Biochemist: The starting design is a 93-residue minibinder: SEAERELRAALRVPDPERQAERVAEVVRRYRDDPSVKRLAAAAFREVVARPVPLDASNNLFMDVVAVIPESQVRPLRVEHLQSQAAYVRARDQ

Its target is an arthropod 3-hydroxyacyl-CoA dehydrogenase C-terminal domain-containing protein: MMKQYMDYLRRYAILNEVWNQVAENILSVEDVDKVISEGLGMRYAFLGALEVAHLNAEGMKNYCERYSKSIYSTSNTFKPIPKMEGPQVDVVSEQLNKMTPLDKLQERRAWRDQCLTRLSVLKGELKRKPL

Structure prediction before any mutation:
Amino acid sequence: MMKQYMDYLRRYAILNEVWNQVAENILSVEDVDKVISEGLGMRYAFLGALEVAHLNAEGMKNYCERYSKSIYSTSNTFKPIPKMEGPQVDVVSEQLNKMTPLDKLQERRAWRDQCLTRLSVLKGELKRKPL
Amino acid sequence: SEAERELRAALRVPDPERQAERVAEVVRRYRDDPSVKRLAAAAFREVVARPVPLDASNNLFMDVVAVIPESQVRPLRVEHLQSQAAYVRARDQ
């Protein structure tokens, strides 16, 4: 319960921003999802968001020294929180239906669950061999 | 200027990932230099004209945004996002 609740809170920040990127025609749904799964998604399987930042510089203090201005300036370009209602739902949904048709959702969930199982096995193996 | 010469040299680095890293280093090192502030956005665009790994282009973007006028940040963010998609598409082929 608490894990799922906290996961939703963090997920909303990402979802709101990618929704707006699609709404502004910056990226297609397929493209934005690929960038996430190939980029931060890979890292988040093993590292938390703050540690990713910590490792991307010479520690967190150095990360903030290098990038705090950029993060603030870039964040100021973000659009208001989307309501995820009306015609834009149809735009996003149609693109997702091409990627995963509604009559294939169960098959896609099974694939997702297999991936998560294999990842859990890998993470278990890494725990048994401490660095 | 020294900063401008180092930026030009960084832009000549053949490997796209190393080019992005060297340009980011120059922009960060000379962040108060008027030439760097003026040229950083164009340098970013030149680097990401080729497929650049996501981490390297992210780091370069962050250093460039720190020195450019606020009015240029949103257009450059759009270009950066599109370059990331182009990289992922190129790698899949």

How does the binder sit?

Structural biologist: Its fourth helix meets target Arg43, Asn56, Tyr67 and Ser70. Its fifth covers target Ile26, Leu27 and Val35, with salt bridges on either side. Nothing here is assayed; the structures and binding effects are all model predictions.

Biochemist: Is N59Q+R74V+R91Y something I'd regret ordering?

Structural biologist: Binder Asn59 hydrogen-bonds to target Asn56, while Arg74 and Arg91 pair with target Glu24 and Glu38. You probably would: predicted binding gets far worse. Gln59 switches to target Tyr67 and both salt bridges vanish, likely the main cost.

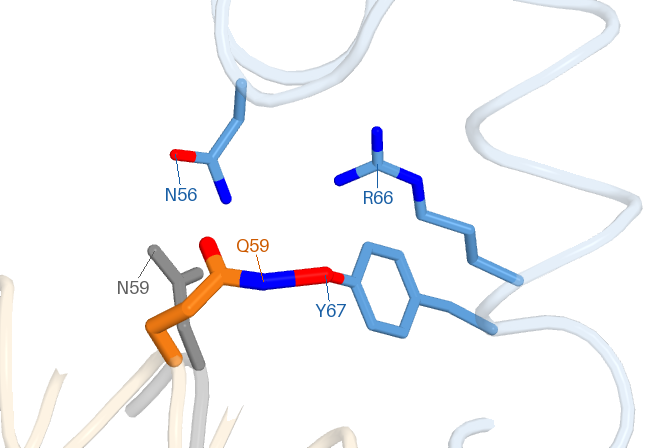
N59Q, old side chain gray and new orange, with target Asn56, Arg66 and Tyr67 in blue. Here and below, any dashes link polar atoms that lie close in one sampled model; the discussion ignores those that don't recur across predictions.

Biochemist: How does affinity change with D63F+E70D+Q82D?

Structural biologist: Binder Asp63 and Glu70 only graze the target, whereas Gln82 hydrogen-bonds to target Ile26's backbone. Predicted affinity falls sharply. No reliable pose emerges, so contacts can't explain it.

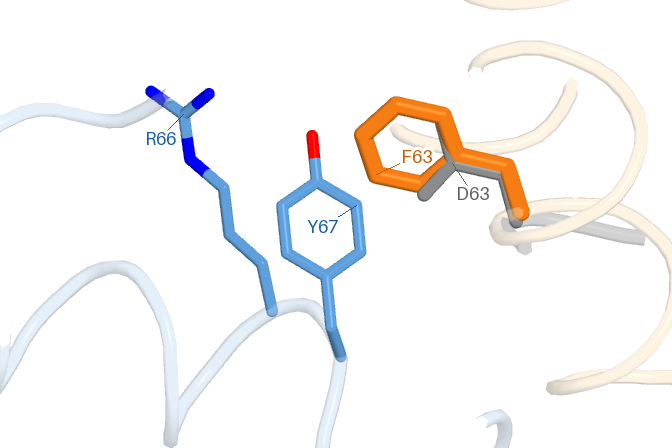
D63F beside target Arg66 and Tyr67.

Biochemist: How does the R74Y+Q84W+D92S mutant compare with the parent sequence?

Structural biologist: Binder Arg74 and Asp92 pair with target Glu24 and Lys34, and Gln84 rests on target Val35. The mutant is predicted to bind about as well. Tyr74 hydrogen-bonds to target Glu24, Trp84 keeps the valine contact, and Ser92 loses the salt bridge. New contacts with target Thr74 and Thr77 may compensate. The parent sequence stays.

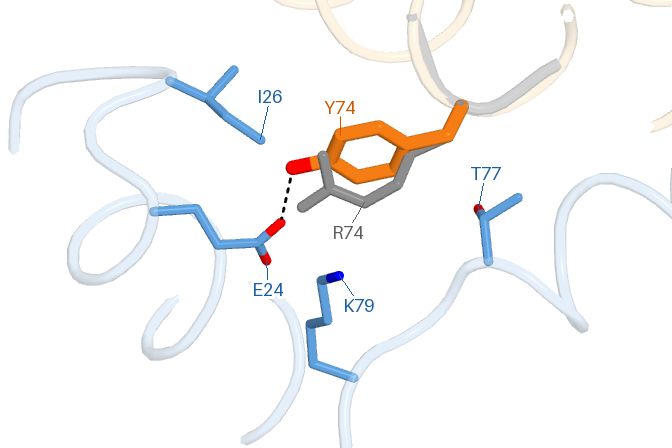
R74Y among target Glu24, Thr77 and Lys79.

Biochemist: Would R31K+A66V+R74D tighten or loosen the grip?

Structural biologist: Binder Arg31 skims the surface, Ala66's backbone bonds to target Lys69 and Ser70, and Arg74 pairs with target Glu24. The modelled grip loosens greatly. The pose is uncertain, though Asp74 might repel that glutamate.

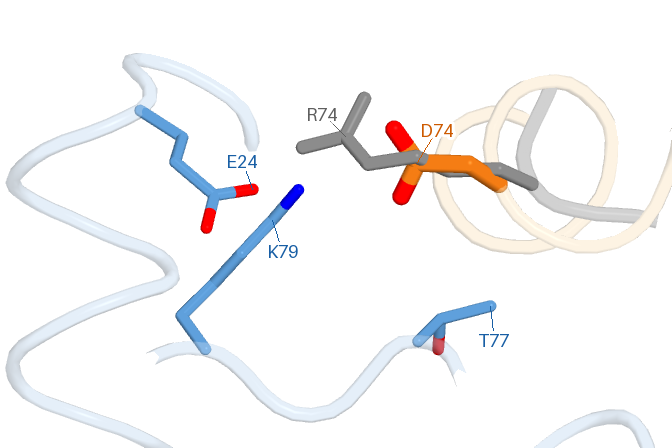
R74D with target Glu24, Thr77 and Lys79.

Biochemist: What happens if I introduce V65M+L81V+Q82N?

Structural biologist: Binder Val65 touches target Ser70, Leu81 spans target Gln21, Ile26 and Leu27, and Gln82 bonds to target Ile26. Predicted binding decreases. Met65 reaches target Thr74, but Val81 loses target Gln21 and Asn82 its hydrogen bond, perhaps because both are too short.

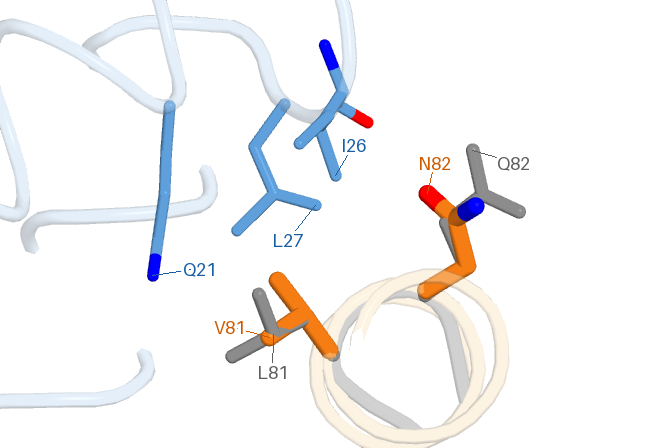
L81V+Q82N near target Gln21, Ile26 and Leu27.

Biochemist: Would I regret V13I+R77L+Q82R?

Structural biologist: Binder Val13 has no lasting contact, Arg77 engages target Glu17 and Phe78, and Gln82 holds target Ile26. No, predicted binding improves, making this the parent sequence. Leu77 gives up a salt bridge but nestles against target Thr74 and Phe78, while Arg82 bonds to the backbones of target Asn25 and Ile26. Nonpolar packing and arginine's reach toward carbonyls plausibly help, since Ile13 stays off the interface.

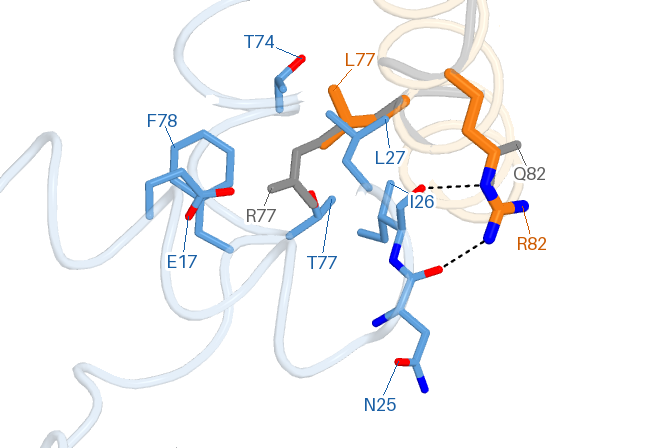
R77L+Q82R with target Asn25, Ile26, Thr74 and Phe78.

Biochemist: Describe the affinity change from R31A+M62E+Q84R.

Structural biologist: Binder Arg31 is peripheral, while Met62 and Gln84 lie against target Tyr67 and Val35. Predicted affinity drops steeply. Ala31 is out of contact; Glu62 and Arg84 keep the same partners, so placing charges against nonpolar surfaces may be the cost.

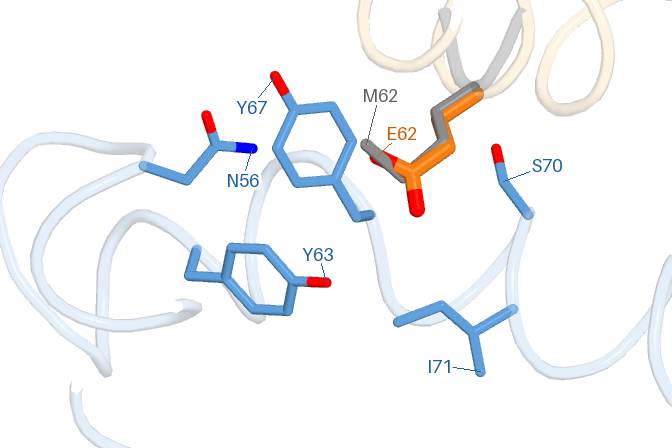
M62E beside target Tyr63, Tyr67 and Ser70.

Biochemist: How does L54R+R74E+V88L bind relative to the parent sequence?

Structural biologist: Binder Leu54 and Val88 both touch target Glu38, and Arg74 pairs with target Glu24. It is expected to bind far more weakly. Arg54 bonds to target Glu38's backbone and Leu88 keeps the valine's contacts. Glu74 pairs with target Lys79 but sits near target Glu24, suggesting repulsion.

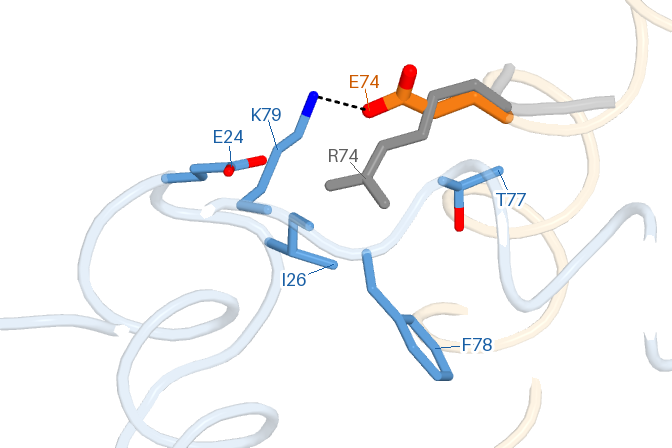
R74E with target Glu24, Thr77 and Lys79.

Biochemist: Tighter or looser with N59H+V73T+L77A?

Structural biologist: Binder Asn59 bonds to target Asn56, Val73 touches target Thr77, and Leu77 covers target Thr74 and Phe78. Looser, the model predicts. Thr73 gains a hydrogen bond to target Ser73, but His59 merely leans on its partner and Ala77 loses contact, which probably outweighs the gain.

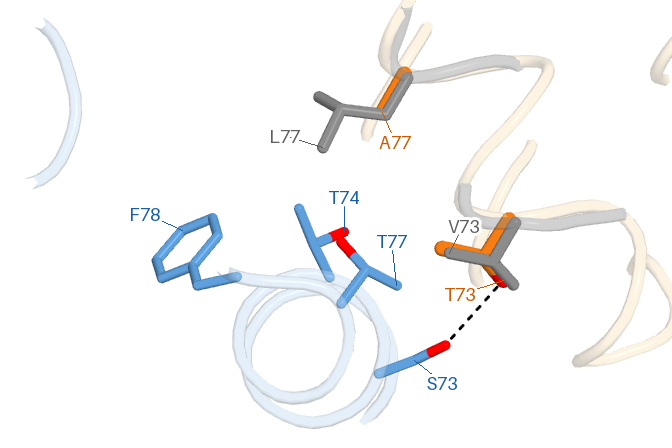
V73T+L77A near target Ser73, Thr74, Thr77 and Phe78.

Biochemist: Suppose I introduce N59K+F61Y+V78I. What happens?

Structural biologist: Binder Asn59 bonds to target Asn56, Phe61 brushes target Thr74, and Val78 meets target Ile26. Predicted binding increases, and this becomes the parent sequence. Lys59 bonds to target Asn56's backbone, Tyr61 to target Thr74, and Ile78 stays on target Ile26. Binder Asp55 also gains a bond to target Asn56. The added hydrogen bonding likely helps, though no mutation is isolated.

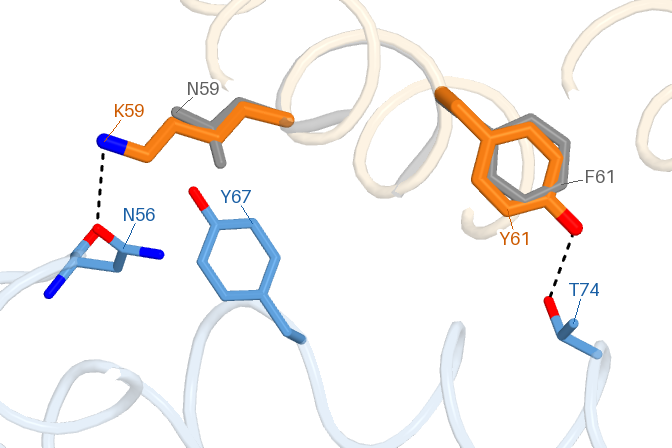
N59K+F61Y with target Asn56, Tyr67 and Thr74.

Biochemist: Is M62E+L77A+L81I an order I'd regret?

Structural biologist: Binder Met62 rests on target Tyr67, Leu77 on target Thr74, and Leu81 on target Gln21 and Ile26. Probably; computed binding gets worse. Glu62 bonds to target Tyr63 and Ile81 adds target Leu27, but Ala77 disengages and the hydrogen bonds to target Asn56 disappear, possibly costing more.

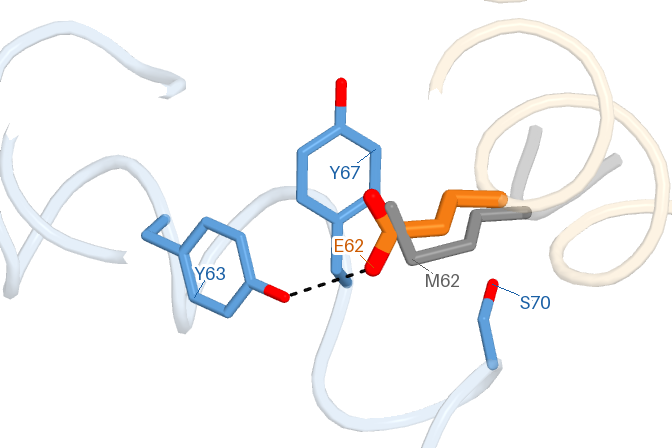
M62E among target Tyr63, Tyr67 and Ser70.

Biochemist: What does L77M+L81Y+R82K do to affinity?

Structural biologist: Binder Leu77 touches target Thr74, while Leu81 and Arg82 converge on target Ile26. Predicted affinity plunges. Without a dependable pose, crowding by Tyr81 is only a guess.

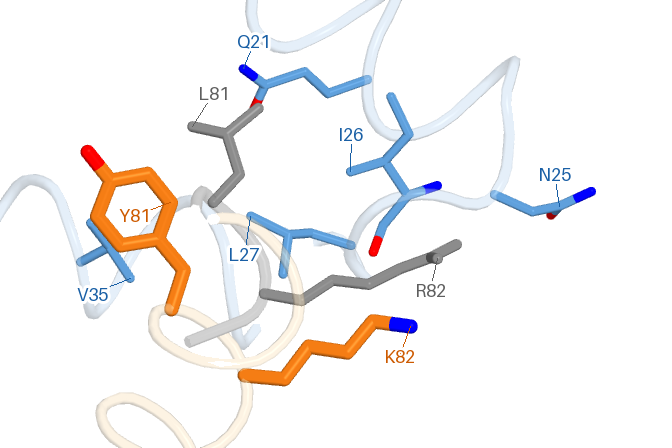
L81Y+R82K near target Gln21, Asn25 and Ile26.

Biochemist: Compare D63F+E70Y+R89Y with the parent sequence.

Structural biologist: Binder Asp63 and Glu70 make glancing contacts, and Arg89 pairs with target Asp31. The mutant is predicted to bind more weakly. Phe63 settles on target Tyr67 and Tyr70 on target Ser73, Asn76 and Thr77. That apparently cannot offset losses that include Arg89's salt bridge.

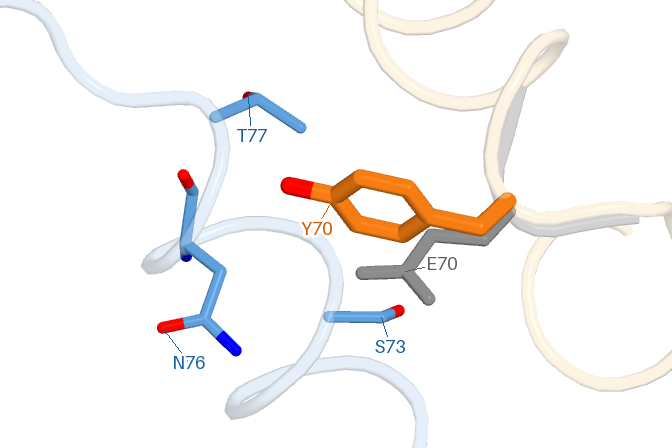
E70Y beside target Ser73, Asn76 and Thr77.

Biochemist: Would D55E+V65L+L81A tighten or loosen things?

Structural biologist: Binder Asp55 links target Arg43 and Asn56, Val65 meets target Ser70, and Leu81 covers target Gln21 and Ile26. The predicted grip is far looser. Glu55 retains only the salt bridge, Leu65 scarcely makes contact, and Ala81 touches just target Leu27. Lost packing and hydrogen bonds probably add up.

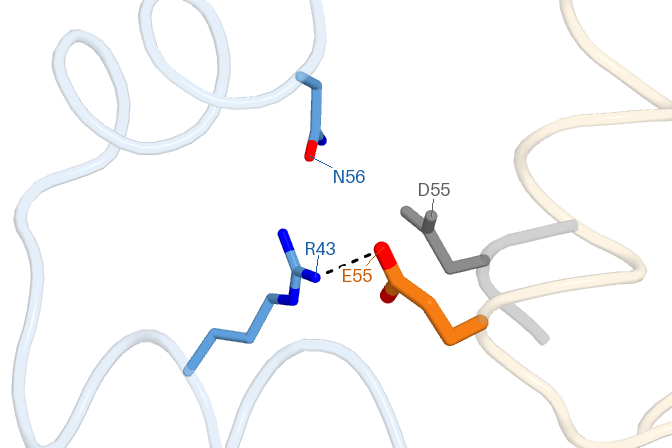
D55E with target Arg43 and Asn56.

Biochemist: I'm considering Y61R+E70N+V88A. What happens to binding?

Structural biologist: Binder Tyr61 bonds to target Thr74, Glu70 grazes target Asn76, and Val88 sits among target Lys34, Val35 and Glu38. Modelled binding decreases greatly. Arg61 and Asn70 hardly engage, and Ala88 misses target Val35. Losing the tyrosine's bond and the valine's bulk may both matter.

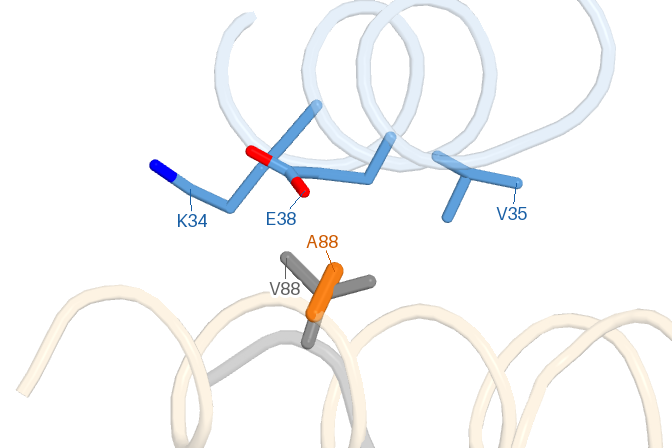
V88A near target Lys34, Val35 and Glu38.

Biochemist: Would I regret ordering R28E+E70T+Q84W?

Structural biologist: Binder Arg28 lies against target Arg66 despite their like charges, Glu70 is marginal, and Gln84 touches target Val35. Probably; predicted binding is far worse. Glu28 and Trp84 keep those partners without a new salt bridge, and Thr70 sits free. The hydrogen bonds to target Asn56 go, but the local contacts don't explain why.

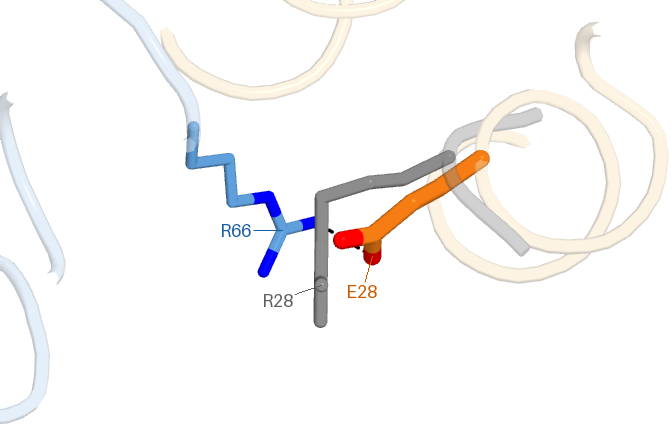
R28E beside target Arg66.

Biochemist: Describe the affinity change for L54N+R74Y+L81F.

Structural biologist: Binder Leu54 touches target Glu38, Arg74 pairs with target Glu24, and Leu81 meets target Gln21 and Ile26. Predicted affinity falls a long way. Asn54 loses its packing, Tyr74 hydrogen-bonds to target Glu24, and Phe81 keeps the leucine's partners. Since an earlier mutant tolerates R74Y, the other mutations are likelier causes.

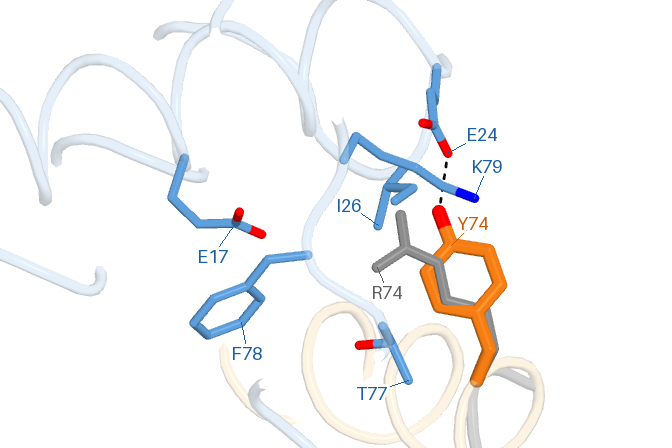
R74Y with target Glu24, Thr77 and Lys79.

Biochemist: How does Y61N+M62W+V65N compare with the parent sequence?

Structural biologist: Binder Tyr61, Met62 and Val65 contact target Thr74, Tyr67 and Ser70, respectively. Expected binding is much weaker. Asn65 bonds to target Ser70 and Thr74, but Asn61 disengages, Trp62 loses its backbone bond, and the bonds to target Asn56 vanish. The helix may seat less well.

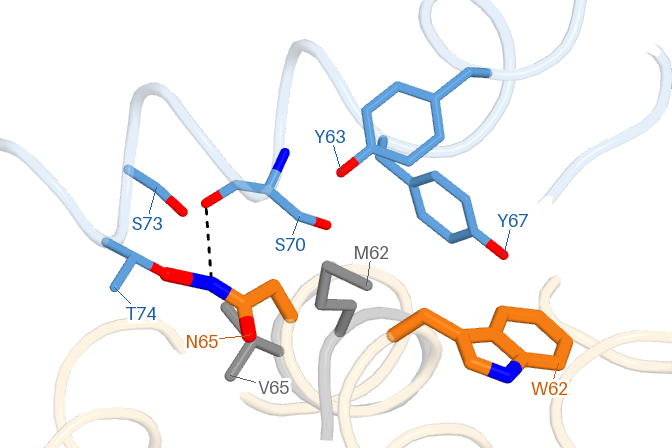
M62W+V65N among target Tyr67, Ser70 and Thr74.

Biochemist: Does K59P+M62E+L77A tighten or loosen the grip?

Structural biologist: Binder Lys59, Met62 and Leu77 meet target Asn56, Tyr67 and Thr74, respectively. It is predicted to loosen it. Glu62 bonds to target Tyr63, but Pro59 and Ala77 lose contact, a likely cost, and proline may also disturb the helix.

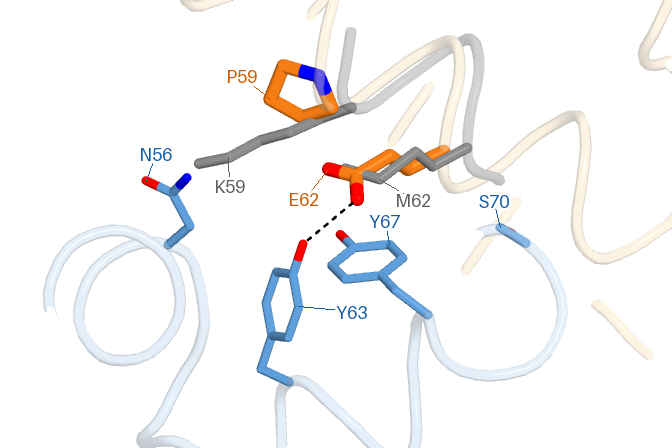
K59P+M62E near target Asn56, Tyr63 and Tyr67.

Biochemist: Which design comes out best?

Structural biologist: The one carrying V13I+N59K+F61Y+R77L+V78I+Q82R, which has a confidently modelled interface and far better predicted binding than the start: SEAERELRAALRIPDPERQAERVAEVVRRYRDDPSVKRLAAAAFREVVARPVPLDASNKLYMDVVAVIPESQVRPLLIEHLRSQAAYVRARDQ

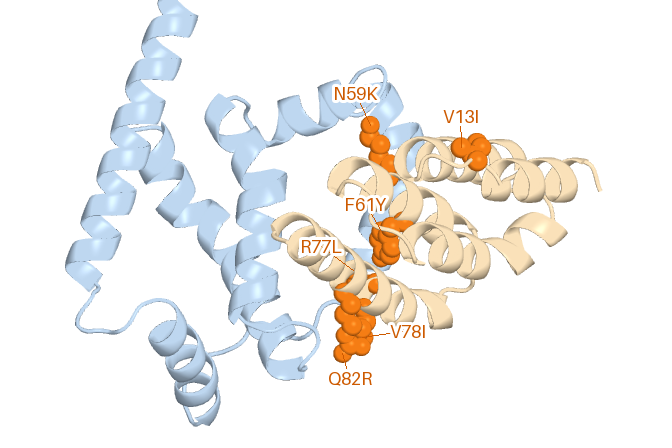
The final complex, target pale blue and binder pale orange, with side chains that differ from the start as orange spheres.

Biochemist: So what does this target want from a binder?

Structural biologist: The mutations come in groups, so individual preferences are inferences. On the binder's fourth helix, the predictions favor Asp55 and Lys59 hydrogen-bonding to target Asn56, Tyr61 reaching target Thr74, and nonpolar Leu54, Met62 and Val65.

On the fifth, they favor aliphatic side chains at binder positions 73, 77, 78, 81 and 88, with Arg82 bonding to the target's loop backbone. Binder Arg74, Arg89 and Arg91 complement target Glu24, Asp31 and Glu38, although a salt bridge from binder position 77 appears dispensable.

They disfavor acids at binder positions 62 and 74, alanine at 77 or 88, and replacing Leu81. They also argue against giving up established packing or hydrogen bonds for new contacts at the edge of the interface.